# Designing a Minibinder for a Mudcatvirus Tail Assembly Chaperone

The target was a tail assembly chaperone, or possibly one domain of it, from an unclassified Mudcatvirus. Its largely helical site combined hydrophobic and charged side chains.

Target sequence: MIAKEFKKFLLDERPIGYRYLQLTKALAIKTVKILPLMAITSVKKPNEKMMNKLDTFIKEGEAIIAEMDSLEPSRLAEKEAYQIRIEELKAARRAKKGK

Starting 74-residue minibinder: SRYELFEAFREAVPELKEVFEMLTGGDEENAEEEYEKIYDKATPKKRRLLKILYKAIEGFMEFREDAEEEEEEE

All structures and binding outcomes were computed, and none was tested experimentally. Each trial mutated the binder and was compared with the current lead, the best design up to that point. Residues belong to the binder unless labeled as the target's.

Trial 1. The starting design received Arg2Met + Arg10Tyr + Glu74Asp. In helix 1, Arg2 had bonded to target Met51, Asn52 and Asp55, and Arg10 to the backbone of target Thr41; Glu74 had no partner. The predicted outcome was a loss. None of the replacements held a steady contact, and the binder shifted, perhaps for want of the arginines' polar bonds.

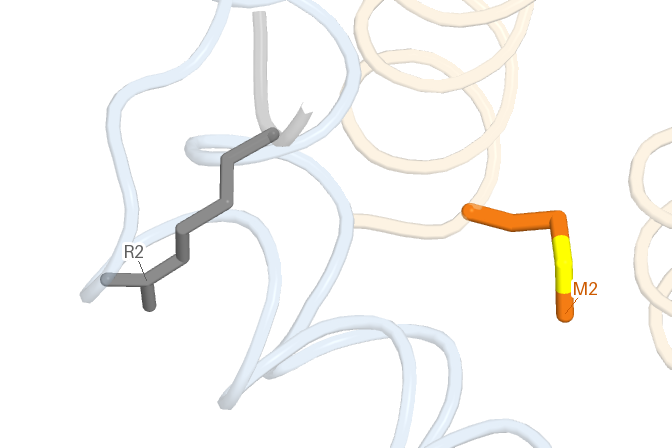
Arg2Met, with no target residue near enough to draw; close-ups show old side chains gray, new ones orange and target residues blue. Each close-up shows one of several predicted models, with close polar atoms joined by dashes; the discussion ignores those that don't recur across predictions.

Trial 2. Lys45Ile + Glu70Phe + Glu71Ile + Glu73Asn altered helix 3, where only Glu70 of these had engaged the target, pairing with its Lys7. The model suggested tighter binding, and the variant became the current lead. Phe70 lay against target Glu5, Phe6 and Phe9, and Asn73 hydrogen-bonded to target Lys90; neither isoleucine made steady contact. Covering an aromatic patch plausibly outweighed the lost salt bridge.

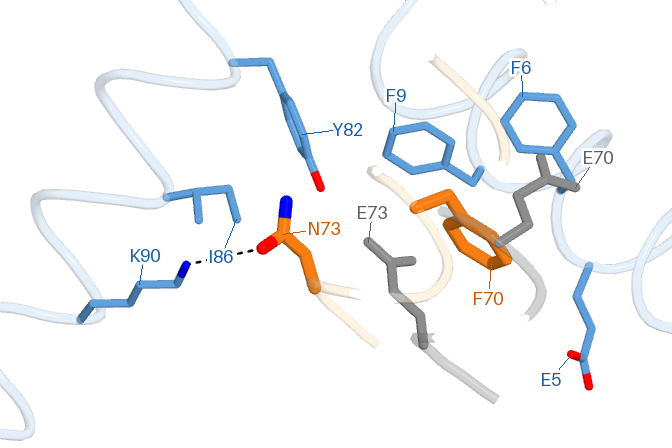
Glu70Phe and Glu73Asn with target Glu5, Phe6, Phe9 and Lys90.

Trial 3. Next came Phe9Met + Leu53Tyr + Lys55Pro. Phe9 had touched target Ile34, Met38 and Leu54; Leu53, target Phe57; and Lys55, target Leu27, Ile65, Met68 and Asp69. Predicted affinity turned out much lower. Met9 and Tyr53 moved to target Ala28 and Thr31, respectively, while Pro55 kept only target Ile65. Proline removed a salt bridge and probably strained helix 3.

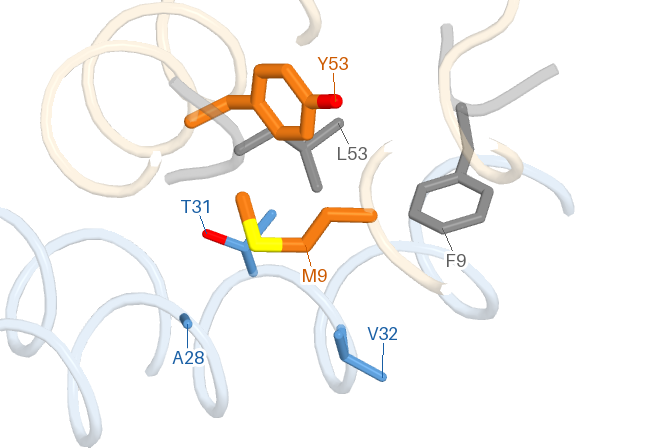
Phe9Met and Leu53Tyr with target Ala28, Thr31 and Val32.

Trial 4. Arg2Lys + Ile52Lys + Phe60Ile was tested. Arg2 had paired with target Glu48, Ile52 had nestled among target Leu27, Phe57, Ile58 and Ile65, and Phe60 had grazed target Thr24. The mutations were expected to weaken the complex greatly. Lys2 lost its predecessor's salt bridge, and Ile60 stayed peripheral. Lys52 paired with target Glu62 but left target Leu27 and Phe57, suggesting that charge was a poor substitute for hydrophobic packing.

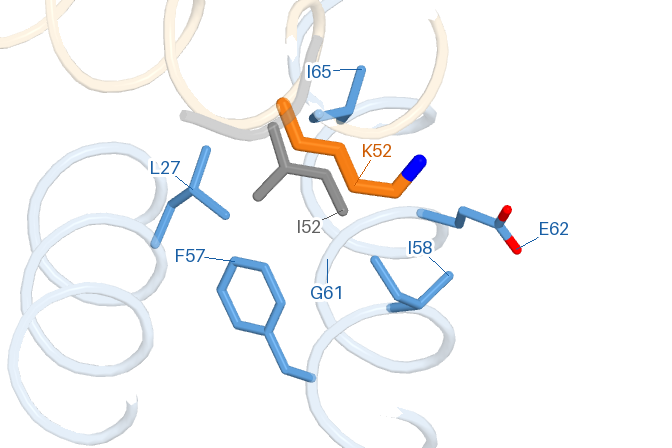
Ile52Lys with target Leu27, Phe57, Ile58, Glu62 and Ile65.

Trial 5. Phe9Tyr + Ile52Leu + Lys55Arg made conservative changes at residues facing target Met38, Phe57 and Asp69, respectively. The modeled complex was weaker. Arg55 kept the salt bridge and bonded to target Tyr20, but Leu52 lost target Phe57, and Tyr9 turned toward target Thr31 and Leu35. Side-chain shape apparently mattered alongside chemical class.

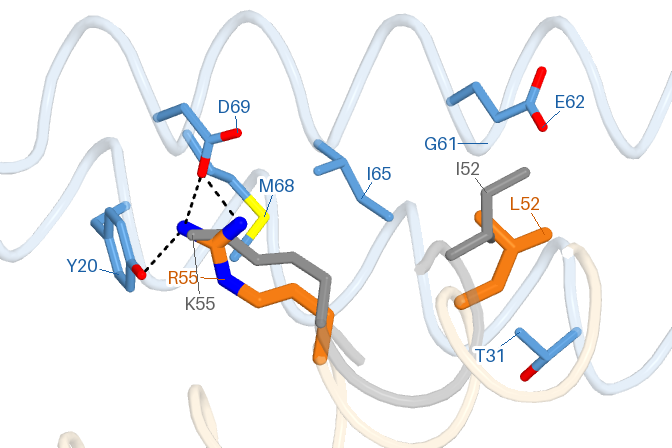
Ile52Leu and Lys55Arg with target Tyr20, Glu62, Ile65 and Asp69.

Trial 6. Arg10Lys + Lys51Arg exchanged basic residues that had rested on target Met38 and brushed target Ile65, respectively. According to the model, binding likely improved, and this became the current lead. Lys10 only skimmed target Thr41, and Arg51 target Glu62 and Ile65. Such light contacts did not explain the gain.

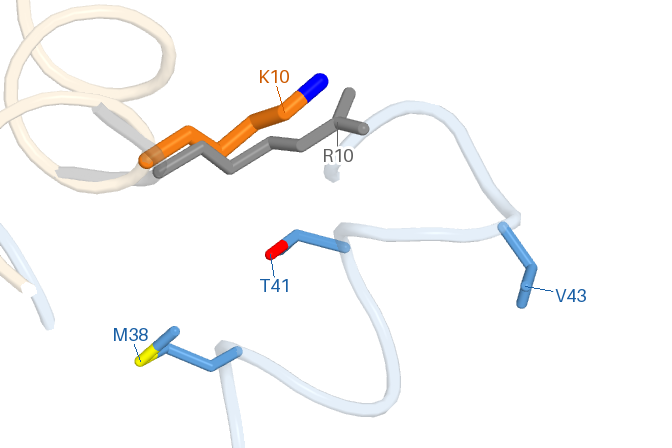
Arg10Lys with target Met38, Thr41 and Val43.

Trial 7. Arg2Tyr + Phe9Ile changed helix 1, where Arg2 had paired with target Asp55 and Phe9 had lain against target Ile34, Met38 and Leu54. The computed result was a loss. Tyr2 found no steady partner, Ile9 just reached target Leu35, and the binder shifted. Isoleucine may have been too small to replace the ring.

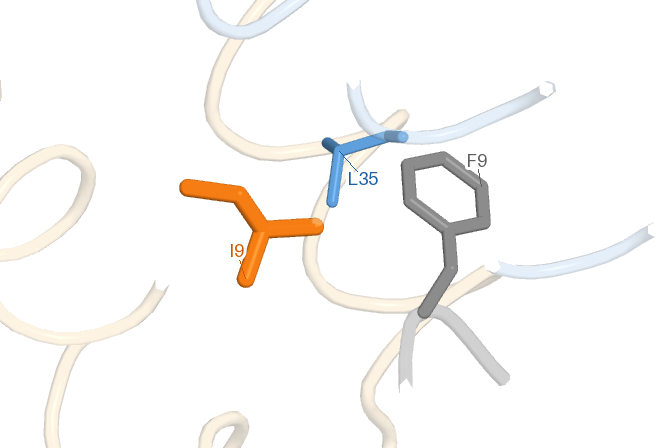
Phe9Ile with target Leu35.

Trial 8. Phe6Tyr + Phe9Met + Leu49Trp + Ile52Lys involved both contacting helices. Phe6 and Phe9 had shared target Leu54, while Leu49 and Ile52 had shared target Phe57 and Ile58. The variant was predicted to bind far less tightly. In a different pose, Tyr6 and Met9 disengaged, Trp49 lay near target Leu27 and Ile34, and Lys52 paired with target Asp69. Changing so much hydrophobic surface probably undid the original fit.

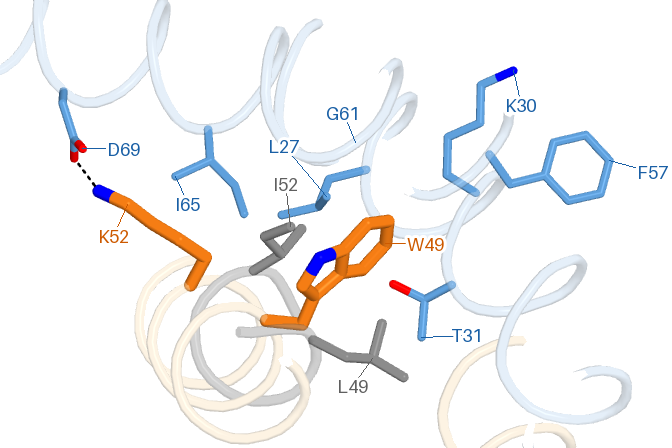
Leu49Trp and Ile52Lys with target Leu27, Lys30, Phe57, Ile65 and Asp69.

Trial 9. Leu5Met + Leu49Phe replaced leucines that had covered target Met51, Leu54, Asp55 and Ile58 (Leu5) and target Phe57 and Ile58 (Leu49). Predicted affinity was essentially unchanged, so the current lead stayed. Both replacements kept these partners, and Phe49 added target Leu54. These positions seemed to tolerate other hydrophobic side chains.

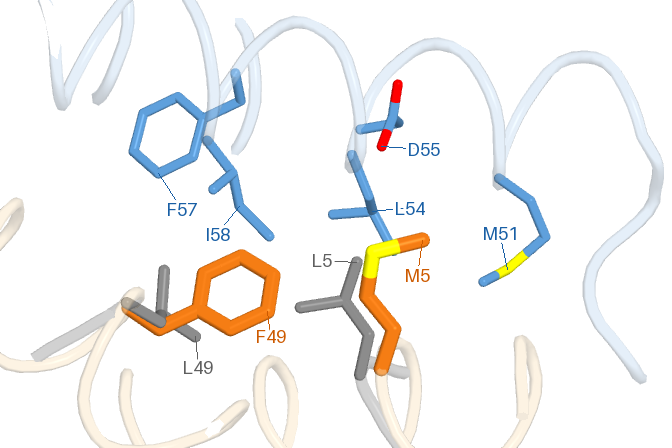
Leu5Met and Leu49Phe with target Met51, Leu54, Phe57 and Ile58.

Trial 10. Phe6Met + Phe9Tyr + Glu69Leu + Asn73Tyr followed. The phenylalanines had spanned target Met38, Pro46 and Leu54; in helix 3, Glu69 had bonded to target Arg14 and Gln83, and Asn73 had grazed target Ile86. A much weaker complex was expected. Met6 lost target Pro46, and Tyr9 target Leu54. Leu69 and Tyr73 met target Tyr82 and Ile86, respectively, which apparently did not repay the lost packing and polar bonds.

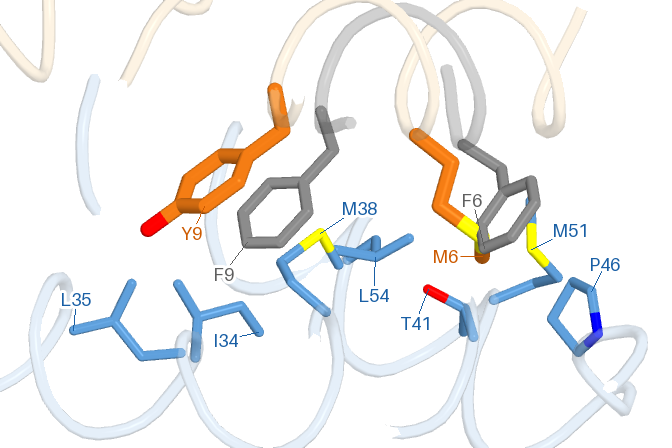
Phe6Met and Phe9Tyr with target Leu35, Met38, Pro46, Met51 and Leu54.

Trial 11. In Leu5Ala + Val13Glu + Arg48Tyr + Glu62Lys, the original residues had contacted target Leu54, Met38, Glu62 and Arg75, respectively. The modeled complex was far weaker. The binder shifted, Ala5 moved to target Val32, Glu13 disengaged, and Tyr48 touched target Glu62 without a salt bridge. Lys62 paired with target Glu72 but sat near target Arg75, where repulsion likely compounded the lost packing.

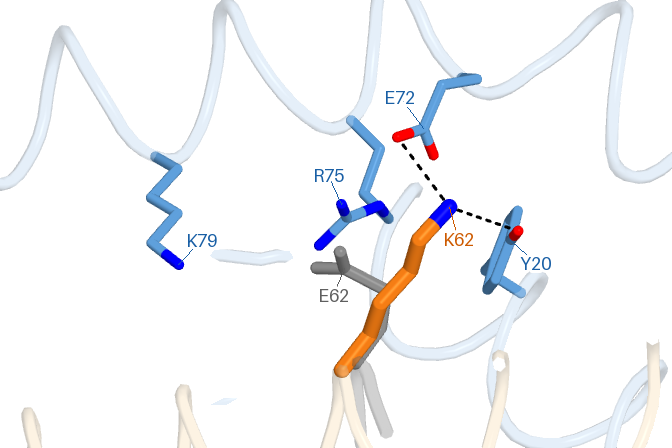
Glu62Lys with target Tyr20, Glu72, Arg75 and Lys79.

Trial 12. Phe9Ile + Arg48Tyr combined earlier mutations, replacing the ring against target Met38 and the charge paired with target Glu62. The model indicated greatly diminished binding. Ile9 only brushed target Thr31 and Leu35, Tyr48 lay against target Ile58 and Glu62, and Arg2 lost its contacts. Arg51 took over the salt bridge, so loosening of helix 1 was a plausible cause.

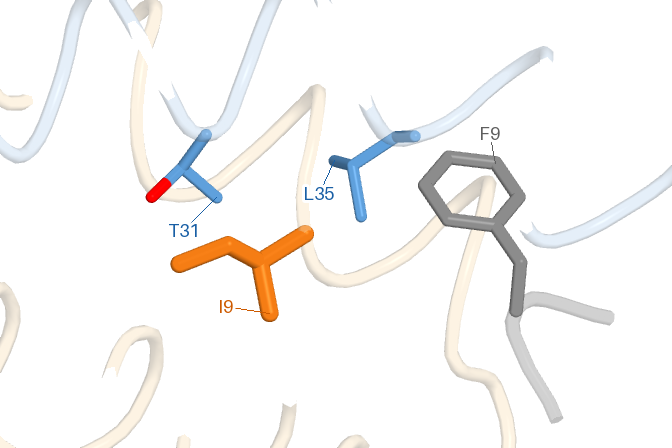
Phe9Ile with target Thr31 and Leu35.

Trial 13. Arg2Asp + Leu53Phe + Ala67Tyr replaced residues touching target Asp55, Phe57 and Phe6, respectively. The predicted outcome was a loss. Asp2 paired with target Lys25, away from its former site, Phe53 moved to target Thr31, and Tyr67 gained no new partner. The larger rings apparently offered no better fit.

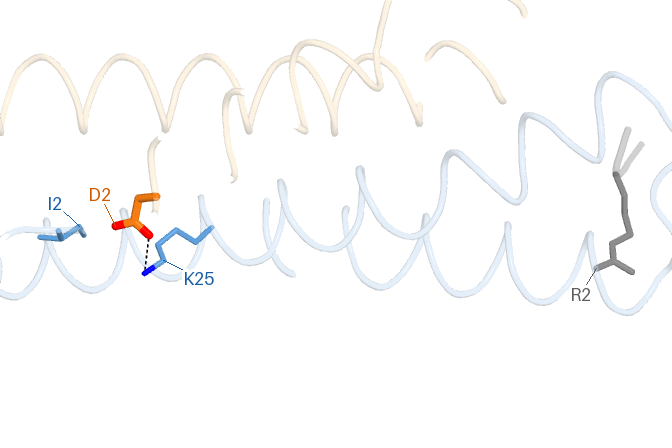
Arg2Asp with target Ile2 and Lys25.

Trial 14. Arg2Leu + Asp66Met + Glu69Ile + Phe70Leu was examined. Arg2 had paired with target Asp55, both acids with target Arg14, and Asp66 also with target Lys79; Phe70 had covered target Phe6 and Phe9. The model suggested much looser binding. All the replacements made packing contacts, Leu70 retaining the aromatic patch, but their predecessors' salt bridges vanished. Leaving basic target residues without these acidic partners was probably costly.

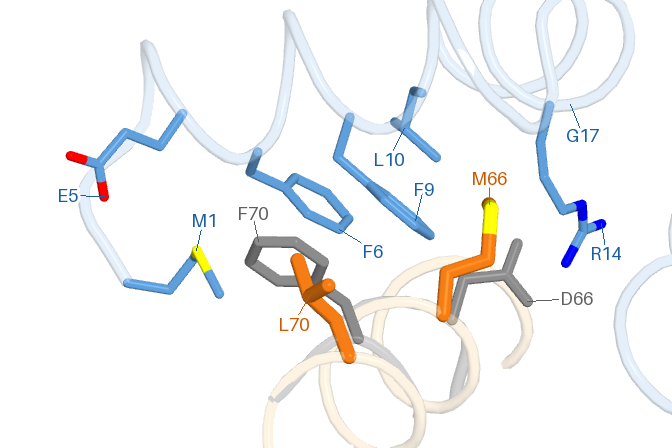
Phe70Leu and Asp66Met with target Met1, Phe6, Phe9 and Arg14.

Trial 15. Arg2Pro + Thr24Asn + Phe63Tyr + Ala67Ile came next. Arg2 had bonded to target Asn52 and Asp55, Thr24 had no partner, and Phe63 and Ala67 had shared target Phe6. Computed affinity came out lower. Pro2 kept only target Met51, while the other positions' contacts were unchanged. Losing polar bonds with nothing in return may have contributed.

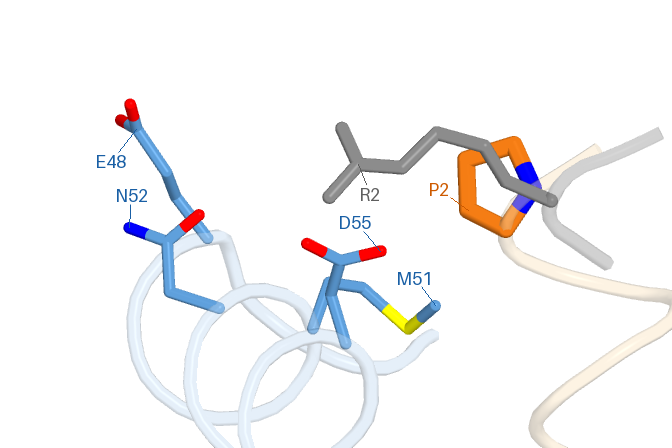
Arg2Pro with target Glu48, Met51, Asn52 and Asp55.

Trial 16. Arg2Gln + Ala56Ile + Phe63Ala was introduced. Arg2 had bonded to target Asn52 and Asp55, Ala56 had touched target Leu27, and Phe63 target Phe6 and Leu21. The mutations were expected to strengthen the complex, and the variant became the current lead. Gln2 met target Leu54, Ile56 added target Ala28, and Ala63 kept target Leu21. Binder Leu5 and Phe6 moved onto target Met38. Better packing may have offset the lost bonds; Arg2 was evidently dispensable here.

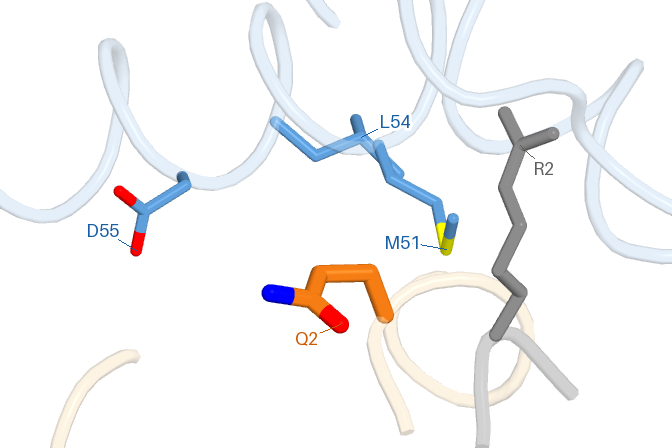
Arg2Gln with target Met51, Leu54 and Asp55.

Trial 17. Gly59Leu + Asn73Ala changed helix 3 residues that had lightly contacted target Tyr20 and Thr24, and target Tyr82 and Ile86, respectively. The modeled complex was far weaker. Leu59 pressed against target Tyr20 and Met68, Ala73 lost contact, and the binder shifted. Position 59 probably had little room for a side chain.

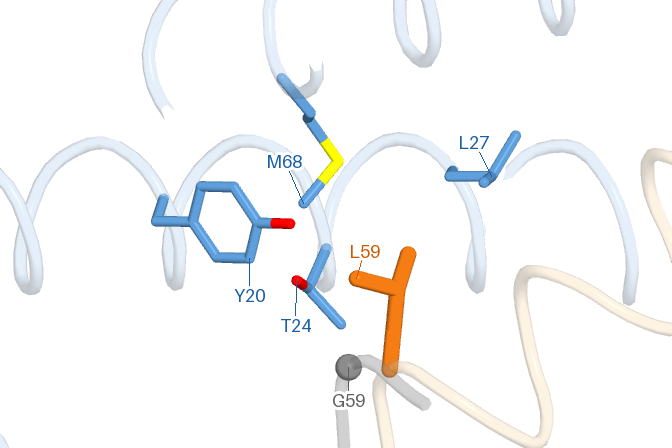
Gly59Leu with target Tyr20, Thr24, Leu27 and Met68.

Trial 18. In Ile52Val + Lys55Glu + Phe60Tyr + Phe70Tyr, the original residues had engaged target Phe57 and Ile58, Asp69, Leu21 through Lys25, and Phe6, respectively. By the model's estimate, binding fell sharply. Val52 lost target Phe57 and Ile58, Tyr60 only grazed target Thr24, and Tyr70 kept its neighbors. Glu55 faced target Asp69, likely adding repulsion to poorer packing.

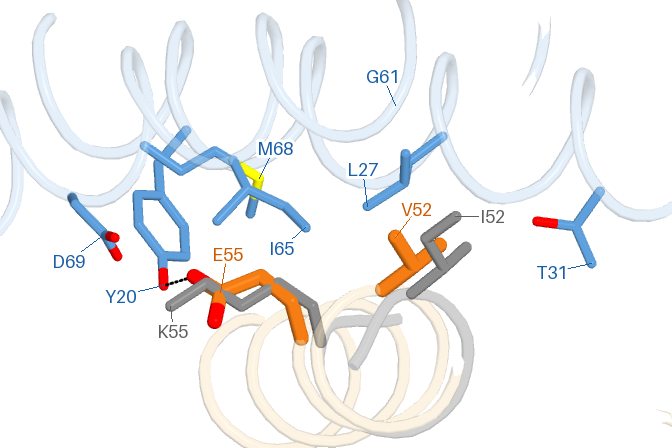
Ile52Val and Lys55Glu with target Tyr20, Leu27, Ile65 and Asp69.

Trial 19. Phe60Thr + Glu62Trp + Glu65Gln + Phe70His altered helix 3. The rings had covered target Leu21 (Phe60) and target Phe6 (Phe70), while Glu62 and Glu65 had paired with target Arg75 and Lys79, respectively. The predicted result was a loss. Thr60 and Gln65 made only faint contact, and His70 kept the aromatic patch. Trp62 spread over target Tyr20, Glu72 and Arg75, apparently without making up for the missing salt bridges.

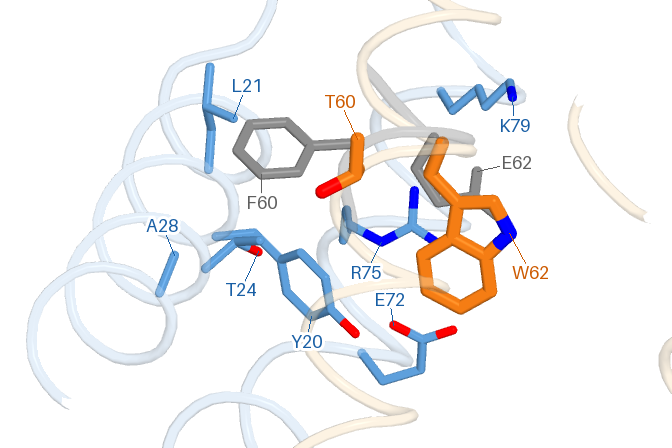
Glu62Trp and Phe60Thr with target Tyr20, Leu21, Thr24, Glu72 and Arg75.

The best design came from trial 16 and also carried the mutations of trials 2 and 6. Its interface was modeled with confidence, and it was predicted to bind far better than the starting design.

Final sequence: SQYELFEAFKEAVPELKEVFEMLTGGDEENAEEEYEKIYDKATPIKRRLLRILYKIIEGFMEAREDAEEFIENE

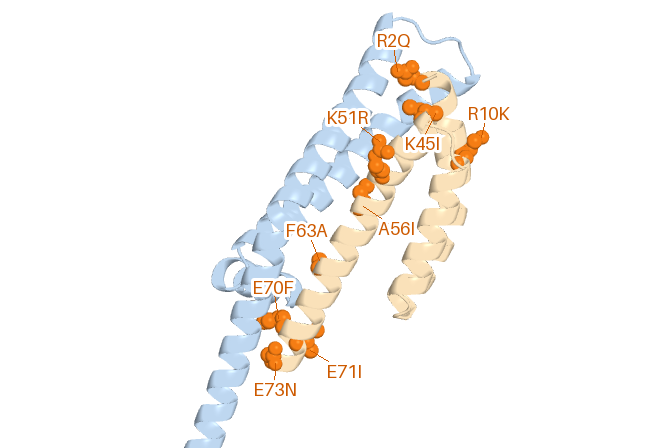
The final complex, with the target pale blue, the binder pale orange and side chains differing from the start as orange spheres.

Because mutations always came in groups, individual preferences remained inferences. The predictions favored a hydrophobic center: Leu5, Phe6 and Phe9 against target Leu35, Met38 and Ile58; Ile52 and Ile56 around target Leu27; and Phe60 on target Leu21. Phe70 extended this surface to target Phe6 and Phe9. Around it, they favored complementary charges: Arg48 and Arg51 for target Glu62, Lys55 for target Asp69, and acids at 62, 65, 66 and 69 for target Arg14, Arg75 and Lys79. They disfavored variants that replaced Phe9 or Ile52, added bulk at Gly59, put proline at 55, reversed the charge at 55 or 62, or exchanged those acids for hydrophobic residues.